# Mutating a minibinder against a single-stranded DNA-binding protein

The target is the single-stranded DNA-binding protein from Neisseriaceae.

Target sequence: MIDGVLSGKLLLPPKTMYTVRGTEYVIAKMTVYGYANSNLQVENLDGDIIAFDRAVCAELKNKKQGDVFSILGTITPILKKKPSTGQELPLTLYITARKLYDGYVTDQARGKGKIFQVLGC

Starting binder sequence: GKKEKIEELAEEAEEFVENYKSEEEAKRKINELEKKFLSVAESEEAREKIIEMFDIVRDALKIFSREDFKGIFNMLMAYLLDVLAEEQ

The two are predicted to dock like this:
Amino acid sequence: MIDGVLSGKLLLPPKTMYTVRGTEYVIAKMTVYGYANSNLQVENLDGDIIAFDRAVCAELKNKKQGDVFSILGTITPILKKKPSTGQELPLTLYITARKLYDGYVTDQARGKGKIFQVLGC
Amino acid sequence: GKKEKIEELAEEAEEFVENYKSEEEAKRKINELEKKFLSVAESEEAREKIIEMFDIVRDALKIFSREDFKGIFNMLMAYLLDVLAEEQ
């Protein structure tokens, strides 16, 4: 289990989902920022976000396409392969959102080489 | 003990998501997994979380591609396994 804080840009408006039994959850897609300066380049990654805590769902629903924000959550990196060829696809981060922060949590740190932190228990 | 049961749940969940061959089989295995998670839970809070997460699992199975479902499923199982491990 990986806990951490990620920053990124919302790619599409969030989708609010309701199951047949009425359980609410919110999904979103974001570009999770890597980091780049004159000495370091870490690639941006695709992020697939799910939220099911009611307060987090409410906050995520208020985000708009293009908004930049940060997420504290559980991170599951997935390296997918095409079934037919075995070709590796780009890494996708699956993120259970536990808390949102406005803007860049690491905005100041981007110029200092801080990109992503894994928050342990 | 409970730790061993949690490890068995994790293994069974991983085997299911990697290996199911049809939506029909997935629906059946999801129901079986939920019952096993509920049998390990000791509190009402854990049981409620299990019910809610498996409700989302069923919804995700019908809406998302297999790759996206796998990611969502793994996230939800990791959450539930942690809930069970921290239960008093």

Every structure and every effect on binding described here comes from computation, not from experiment.

1. What happens when the binder's I56, which rests against the target's T23, Y25 and F52, is mutated to glutamine? With I56Q, predicted affinity decreases, and the binder cannot be placed on the target with confidence. A polar amide probably suits these two aromatic rings less well than a hydrocarbon does. The starting design remains the parent, the best design so far and the basis for the next.

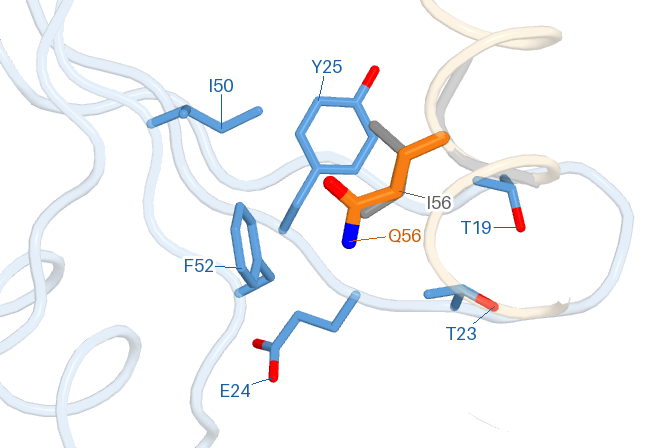
I56Q overlaid on the parent's pose, with the old side chain in gray, the new one in orange and target residues, including T23, Y25 and F52, in blue. Throughout, dashed lines are the polar contacts of just the one model drawn; the discussion ignores those that don't recur across predictions.

2. The binder's M53, I63 and F64 touch the target's F52, M17 and I27, respectively. How do M53D, I63F and F64V fare together? This design is expected to be a weaker binder and is dropped. No reliable pose emerges. A charge beside an aromatic ring or a smaller side chain at position 64 could be costly, but neither is tested alone.

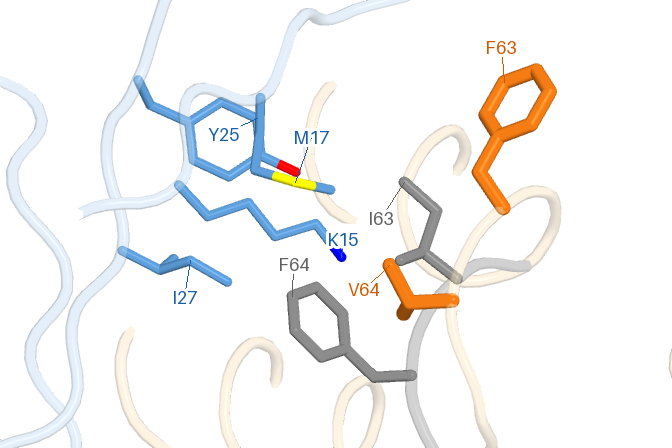
F64V and I63F near the target's M17, Y25 and I27.

3. What about D59E, E67D and G71A, each a difference of one carbon? In the parent, D59 touches the target's T19 and hydrogen-bonds to its Y25, E67 meets target K80, and G71 grazes target Y94. Computed binding goes down, so the parent stays. The binder's placement is uncertain, leaving no contacts to explain the loss.

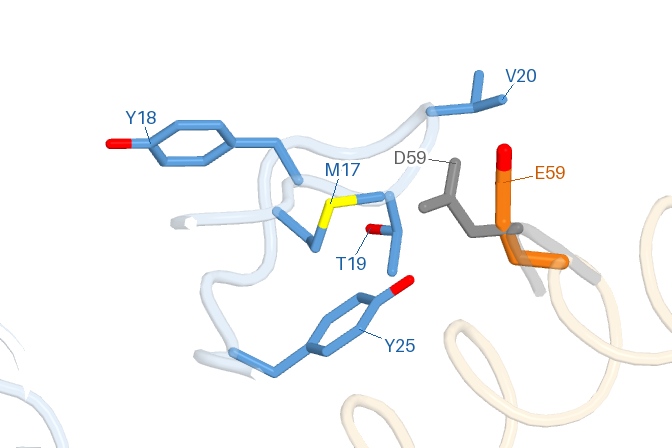
D59E beside the target's T19 and Y25.

4. The binder's Y79 lies against target F52 and its D82 against target M1, while A10 has no stable contact. What do A10G, Y79E and D82R do? Predicted affinity increases, and all three are carried forward. G10 and E79 make no lasting contact, and R82 sits near the like charge of target R98, so the local contacts do not explain the gain. Elsewhere, the binder's E67 acquires a hydrogen bond to the backbone of target K81.

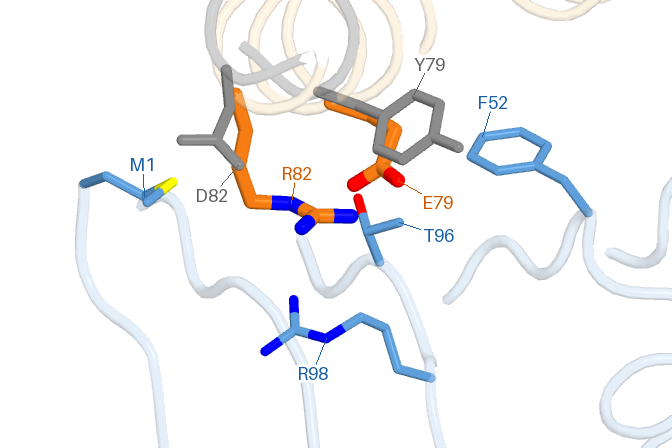
D82R and Y79E with the target's M1, F52, T96 and R98.

5. How does the binder respond to D55Y, I63L and G71I? Its D55 hydrogen-bonds to the target's T19 and T23 and touches R21; I63 only brushes target M17 and Y25, as G71 does target Y94. The mutations are expected to reduce affinity and are discarded. There is no trustworthy pose, though losing the aspartate's hydrogen bonds is one plausible cause.

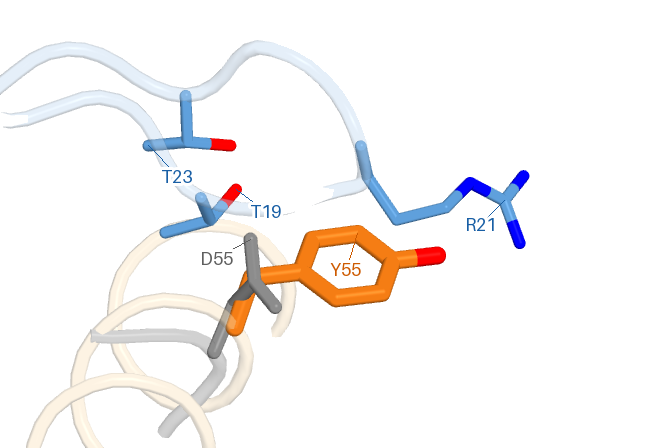
D55Y beside the target's T19, R21 and T23.

6. The binder's E52 only just reaches target T23. Does removing its charge with E52Q matter? Computed binding goes up, making this the new parent. Q52 hydrogen-bonds to the backbone of target F52, probably because an amide can donate a hydrogen where a carboxylate cannot. The gain comes even though the binder's E67 loses its contacts with target K80 and K81, and D68 loses a salt bridge to that same K80.

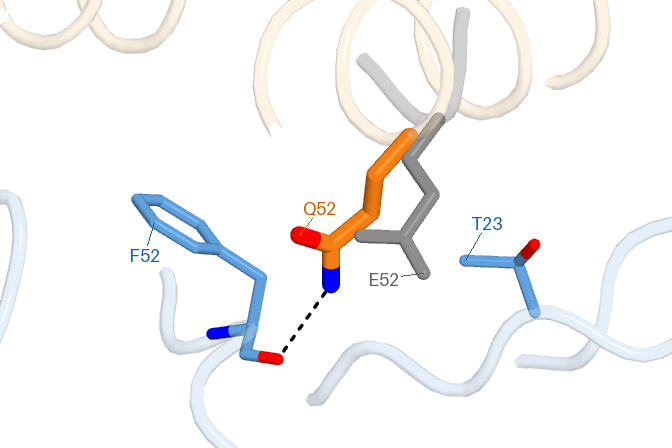
E52Q next to the target's T23 and F52.

7. What does A78G do, given that the binder's A78 merely skims the target's M1, T74 and T76? Predicted affinity is much lower, so alanine stays. G78 retains only a faint contact with M1. The methyl group may fill a small space, and glycine may also loosen the fourth helix, where this residue sits.

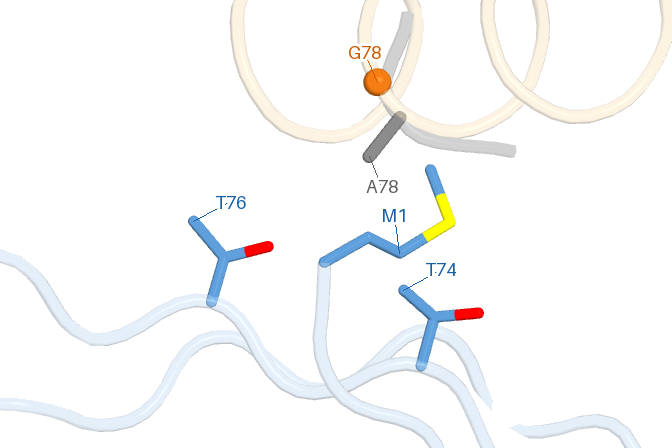
A78G facing the target's M1, T74 and T76.

8. On the same helix, L76 nestles against the target's I50 and F52. How does another hydrophobic residue compare in L76M? Predicted affinity decreases, and leucine is retained. Methionine reaches the same two residues, so the contacts offer no explanation; its more flexible chain may cost more to hold in place.

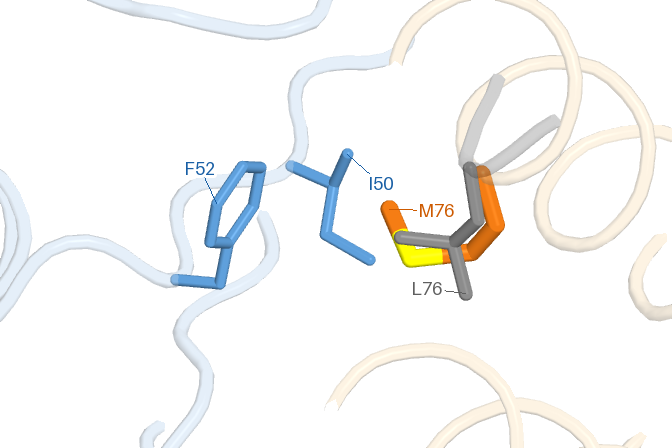
L76M against the target's I50 and F52.

9. In the current parent, E79 touches the target's F52 and T96 and forms a salt bridge with its R98. What follows from E79I? The design is expected to be a far weaker binder and is set aside. It has no dependable pose. Isoleucine cannot pair with arginine, so the missing salt bridge is a likely reason.

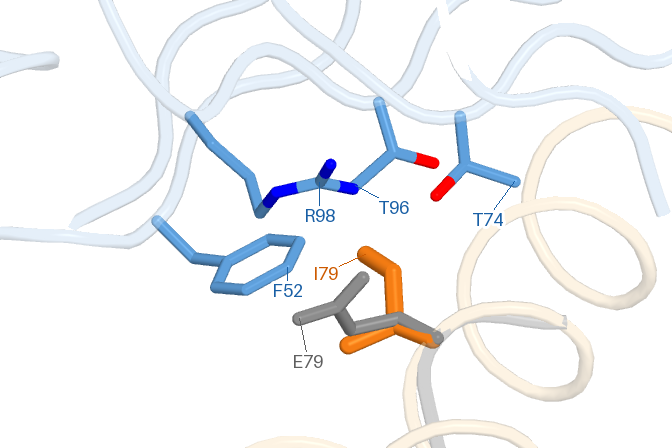
E79I overlaid on the parent's pose, near the target's F52, T96 and R98.

10. The binder's D59 lies against target T19 and Y25, hydrogen-bonding to the latter. What is the effect of its neutral counterpart in D59N? Computed binding goes down, leaving the parent unchanged. N59 keeps those contacts, while the binder's M75 loses touch with target I95. A charged carboxylate may accept the tyrosine's hydrogen bond more strongly than an amide does.

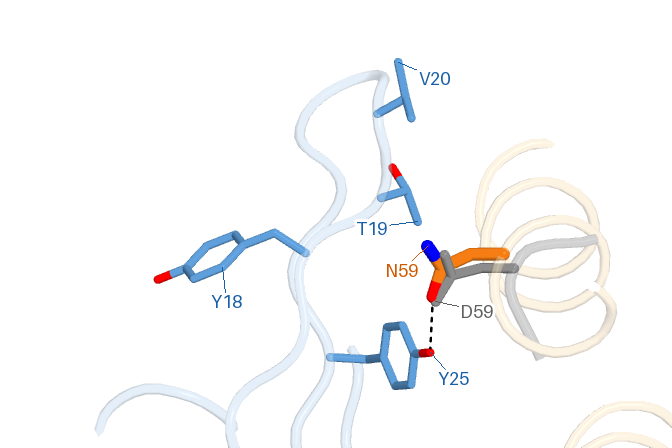
D59N beside the target's T19 and Y25.

11. What happens with M75S, which shortens a binder residue that touches the target's I50, Y94 and I95 and hydrogen-bonds through its backbone to target T96? The mutation is expected to enhance affinity and is kept. S75 preserves the Y94 contact and the backbone bond, and adds hydrogen bonds to both the backbone and side chain of T96. The binder's I56, E67 and N74 also gain contacts with target F52, K80 and I78, respectively. A small hydroxyl-bearing residue may let the helix settle closer to the target's strands.

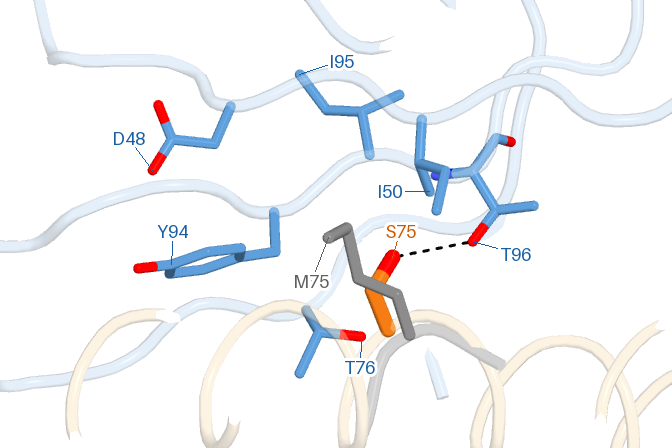
M75S among the target's I50, Y94, I95 and T96.

12. The binder's I63 touches target M17, E67 forms a salt bridge with target K80, and R82 meets target M1 and the like-charged R98. How do I63Y, E67Y and R82V fare? Predicted affinity decreases sharply, and none is kept. Y63 has no stable contact, and V82 retains only M1. Y67 touches target K80 and K81 and bonds to the latter's backbone, but forms no salt bridge. Despite new contacts elsewhere, the binder's S75 loses its side-chain hydrogen bonds to target T96, which may contribute to the drop.

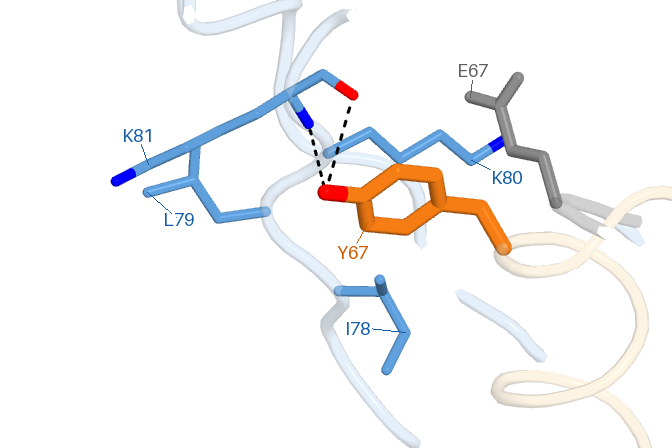
E67Y near the target's I78, K80 and K81.

13. What comes of E24K, A60I and I72M? The binder's E24 has no regular partner on the target, A60 grazes target Y25, and I72 brushes target I50 and Y94. The design is expected to be a stronger binder and becomes the parent. I60 now sits firmly against Y25 and M72 against Y94, while K24 makes no stable contact. The binder's D68 gains a hydrogen bond to target Y94, and S75 gains bonds to target T74 and T76. Fuller packing around the tyrosines may be responsible, though no mutation is isolated.

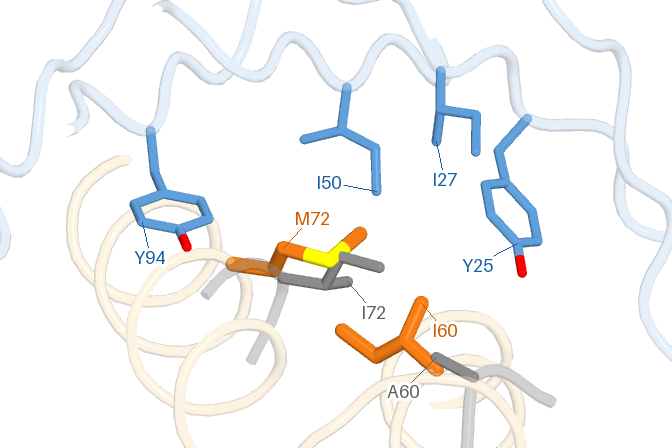
I72M and A60I with the target's Y25, I50 and Y94.

14. The binder's G71 lightly touches target T76, I78 and Y94; S75 hydrogen-bonds to target T74, T76, Y94 and T96; and E79 pairs with target R98. What do G71V, S75D and E79Q bring? Computed binding goes down steeply, so the parent stands. V71 makes fuller contact with its neighbours, but D75 bonds only to T96 and Q79 lacks the salt bridge. The binder's Q52 also lets go of target F52. The lost polar interactions probably outweigh the added packing.

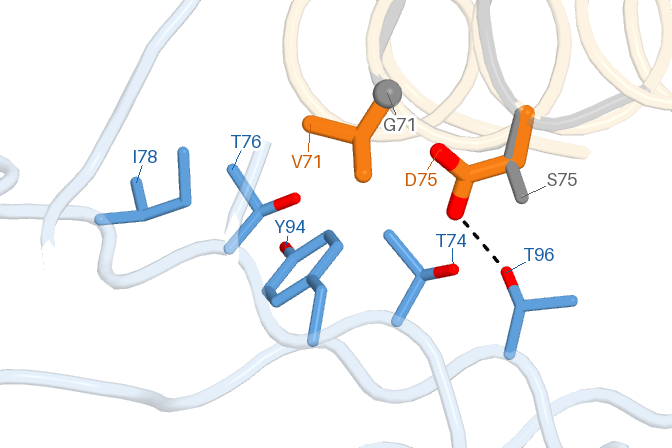
S75D and G71V near the target's T76, I78, Y94 and T96, with the parent overlaid on the new pose.

15. Does reversing a charge with K62E matter when the binder's K62 only grazes target V20? Predicted affinity is about the same, and the mutation is not adopted. E62 has no lasting contact, suggesting that this position contributes little to the interface.

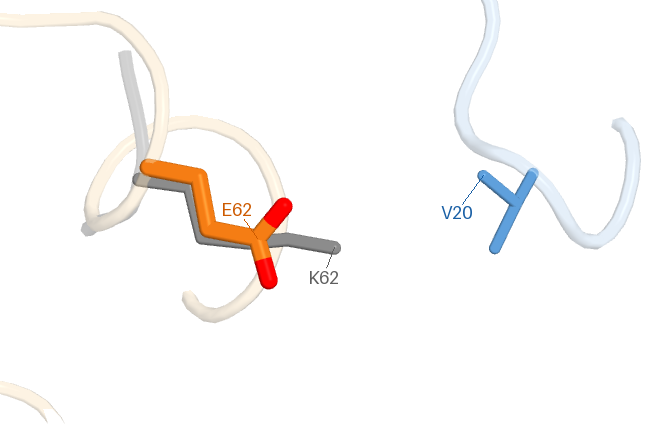
K62E near the target's V20.

16. What about E67D, D68A and M72F? The binder's E67 touches target K80 and bonds to the K81 backbone. Its D68 pairs with K80 and bonds to target Y94 but lies near the like-charged target D48, and M72 rests on Y94. Computed binding is essentially unchanged, so the parent is retained. D67 still touches K80, A68 meets Y94, and F72 spans D48, I50 and Y94. Broader packing and less repulsion may offset the lost polar bonds.

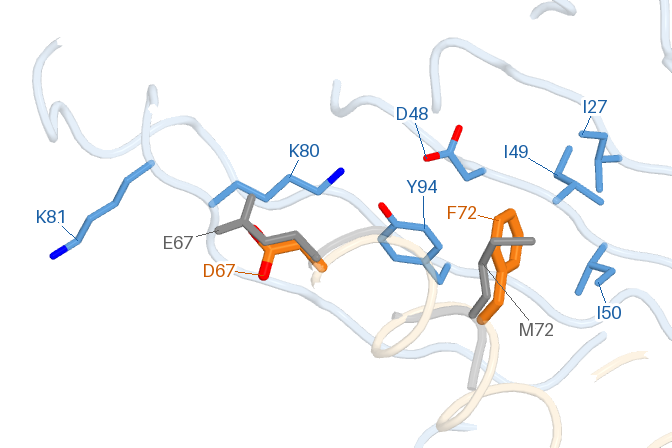
M72F and E67D with the target's D48, I50, K80 and Y94.

17. The binder's Q52 hydrogen-bonds to the backbone of target F52, D55 to target T19 and T23, and D68 to target Y94, alongside its salt bridge. How do Q52F, D55L and D68Q compare? They are expected to reduce affinity greatly and are rejected. The new phenylalanine and leucine still touch the target but make no hydrogen bonds, while Q68 bonds to target D48 and Y94 without the salt bridge. Losing the bonds at binder positions 52 and 55 is a plausible cause, though the effects cannot be separated.

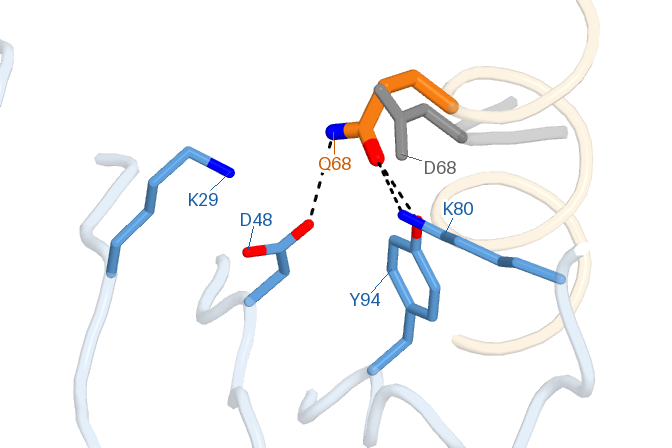
D68Q among the target's D48, K80 and Y94.

18. The binder's A78 now rests against target M1 and T74. What does a longer side chain do in A78M? Predicted affinity holds roughly level, and alanine stays. M78 touches the same residues, so extra length seems to be tolerated without adding anything.

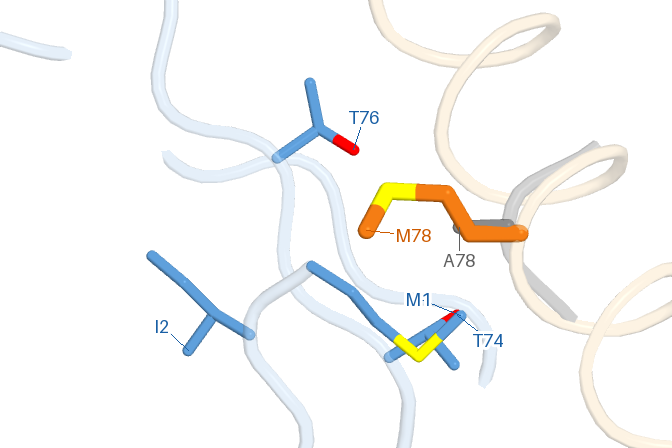
A78M facing the target's M1, T74 and T76.

19. What happens with Q52K, replacing the binder glutamine that touches target F52 and bonds to its backbone? The design is expected to bind about as well as the parent, which is kept. K52 preserves both interactions and also meets target T23. Lysine and glutamine can both donate a side-chain hydrogen bond, unlike glutamate or phenylalanine, and this may be what the position needs.

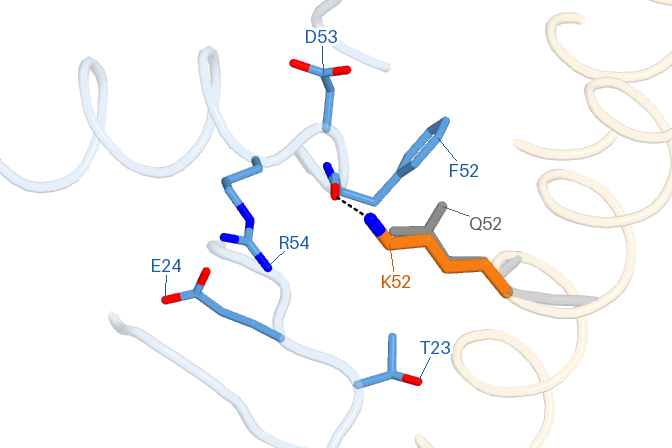
Q52K beside the target's T23 and F52.

The best design overall is design 13, which carries A10G, E24K, E52Q, A60I, I72M, M75S, Y79E and D82R. Its predicted affinity is far higher than that of the starting design, and its interface is modelled with confidence.

Final binder sequence: GKKEKIEELGEEAEEFVENYKSEKEAKRKINELEKKFLSVAESEEAREKIIQMFDIVRDILKIFSREDFKGMFNSLMAELLRVLAEEQ

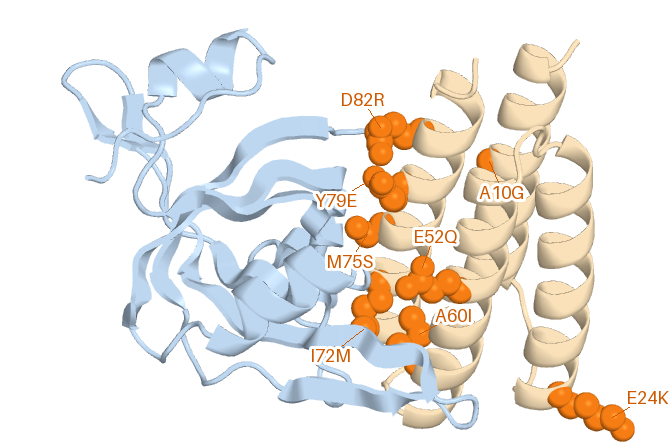
The final complex, with the target in pale blue, the binder in pale orange and the side chains that differ from the start as orange spheres.

On the binder's third helix, the predictions favor a hydrogen-bond donor at 52 for the backbone of target F52, and aspartates at 55 and 59 for target T19, T23 and Y25. Hydrophobic M53, I56 and I60, with F64 in the following loop, cover the target's F52, Y25 and I27.

On the fourth helix, they favor a small serine at 75, bonding to target T96 and its neighbours, and leucine at 76 against target I50 and F52. Position 78 appears to need at least a methyl group, and 79 a glutamate for target R98. Methionine at 72 and acidic residues at 67 and 68 suit target Y94 and K80, although these positions, like 53, 55, 60 and 64, are only varied in combination.

The predictions argue against glutamine at 56, asparagine at 59, methionine at 76, glycine at 78 and isoleucine at 79. More broadly, they favor adding hydrophobic contact only where the hydrogen bonds of binder positions 52, 55 and 75 and the salt bridge at 79 survive.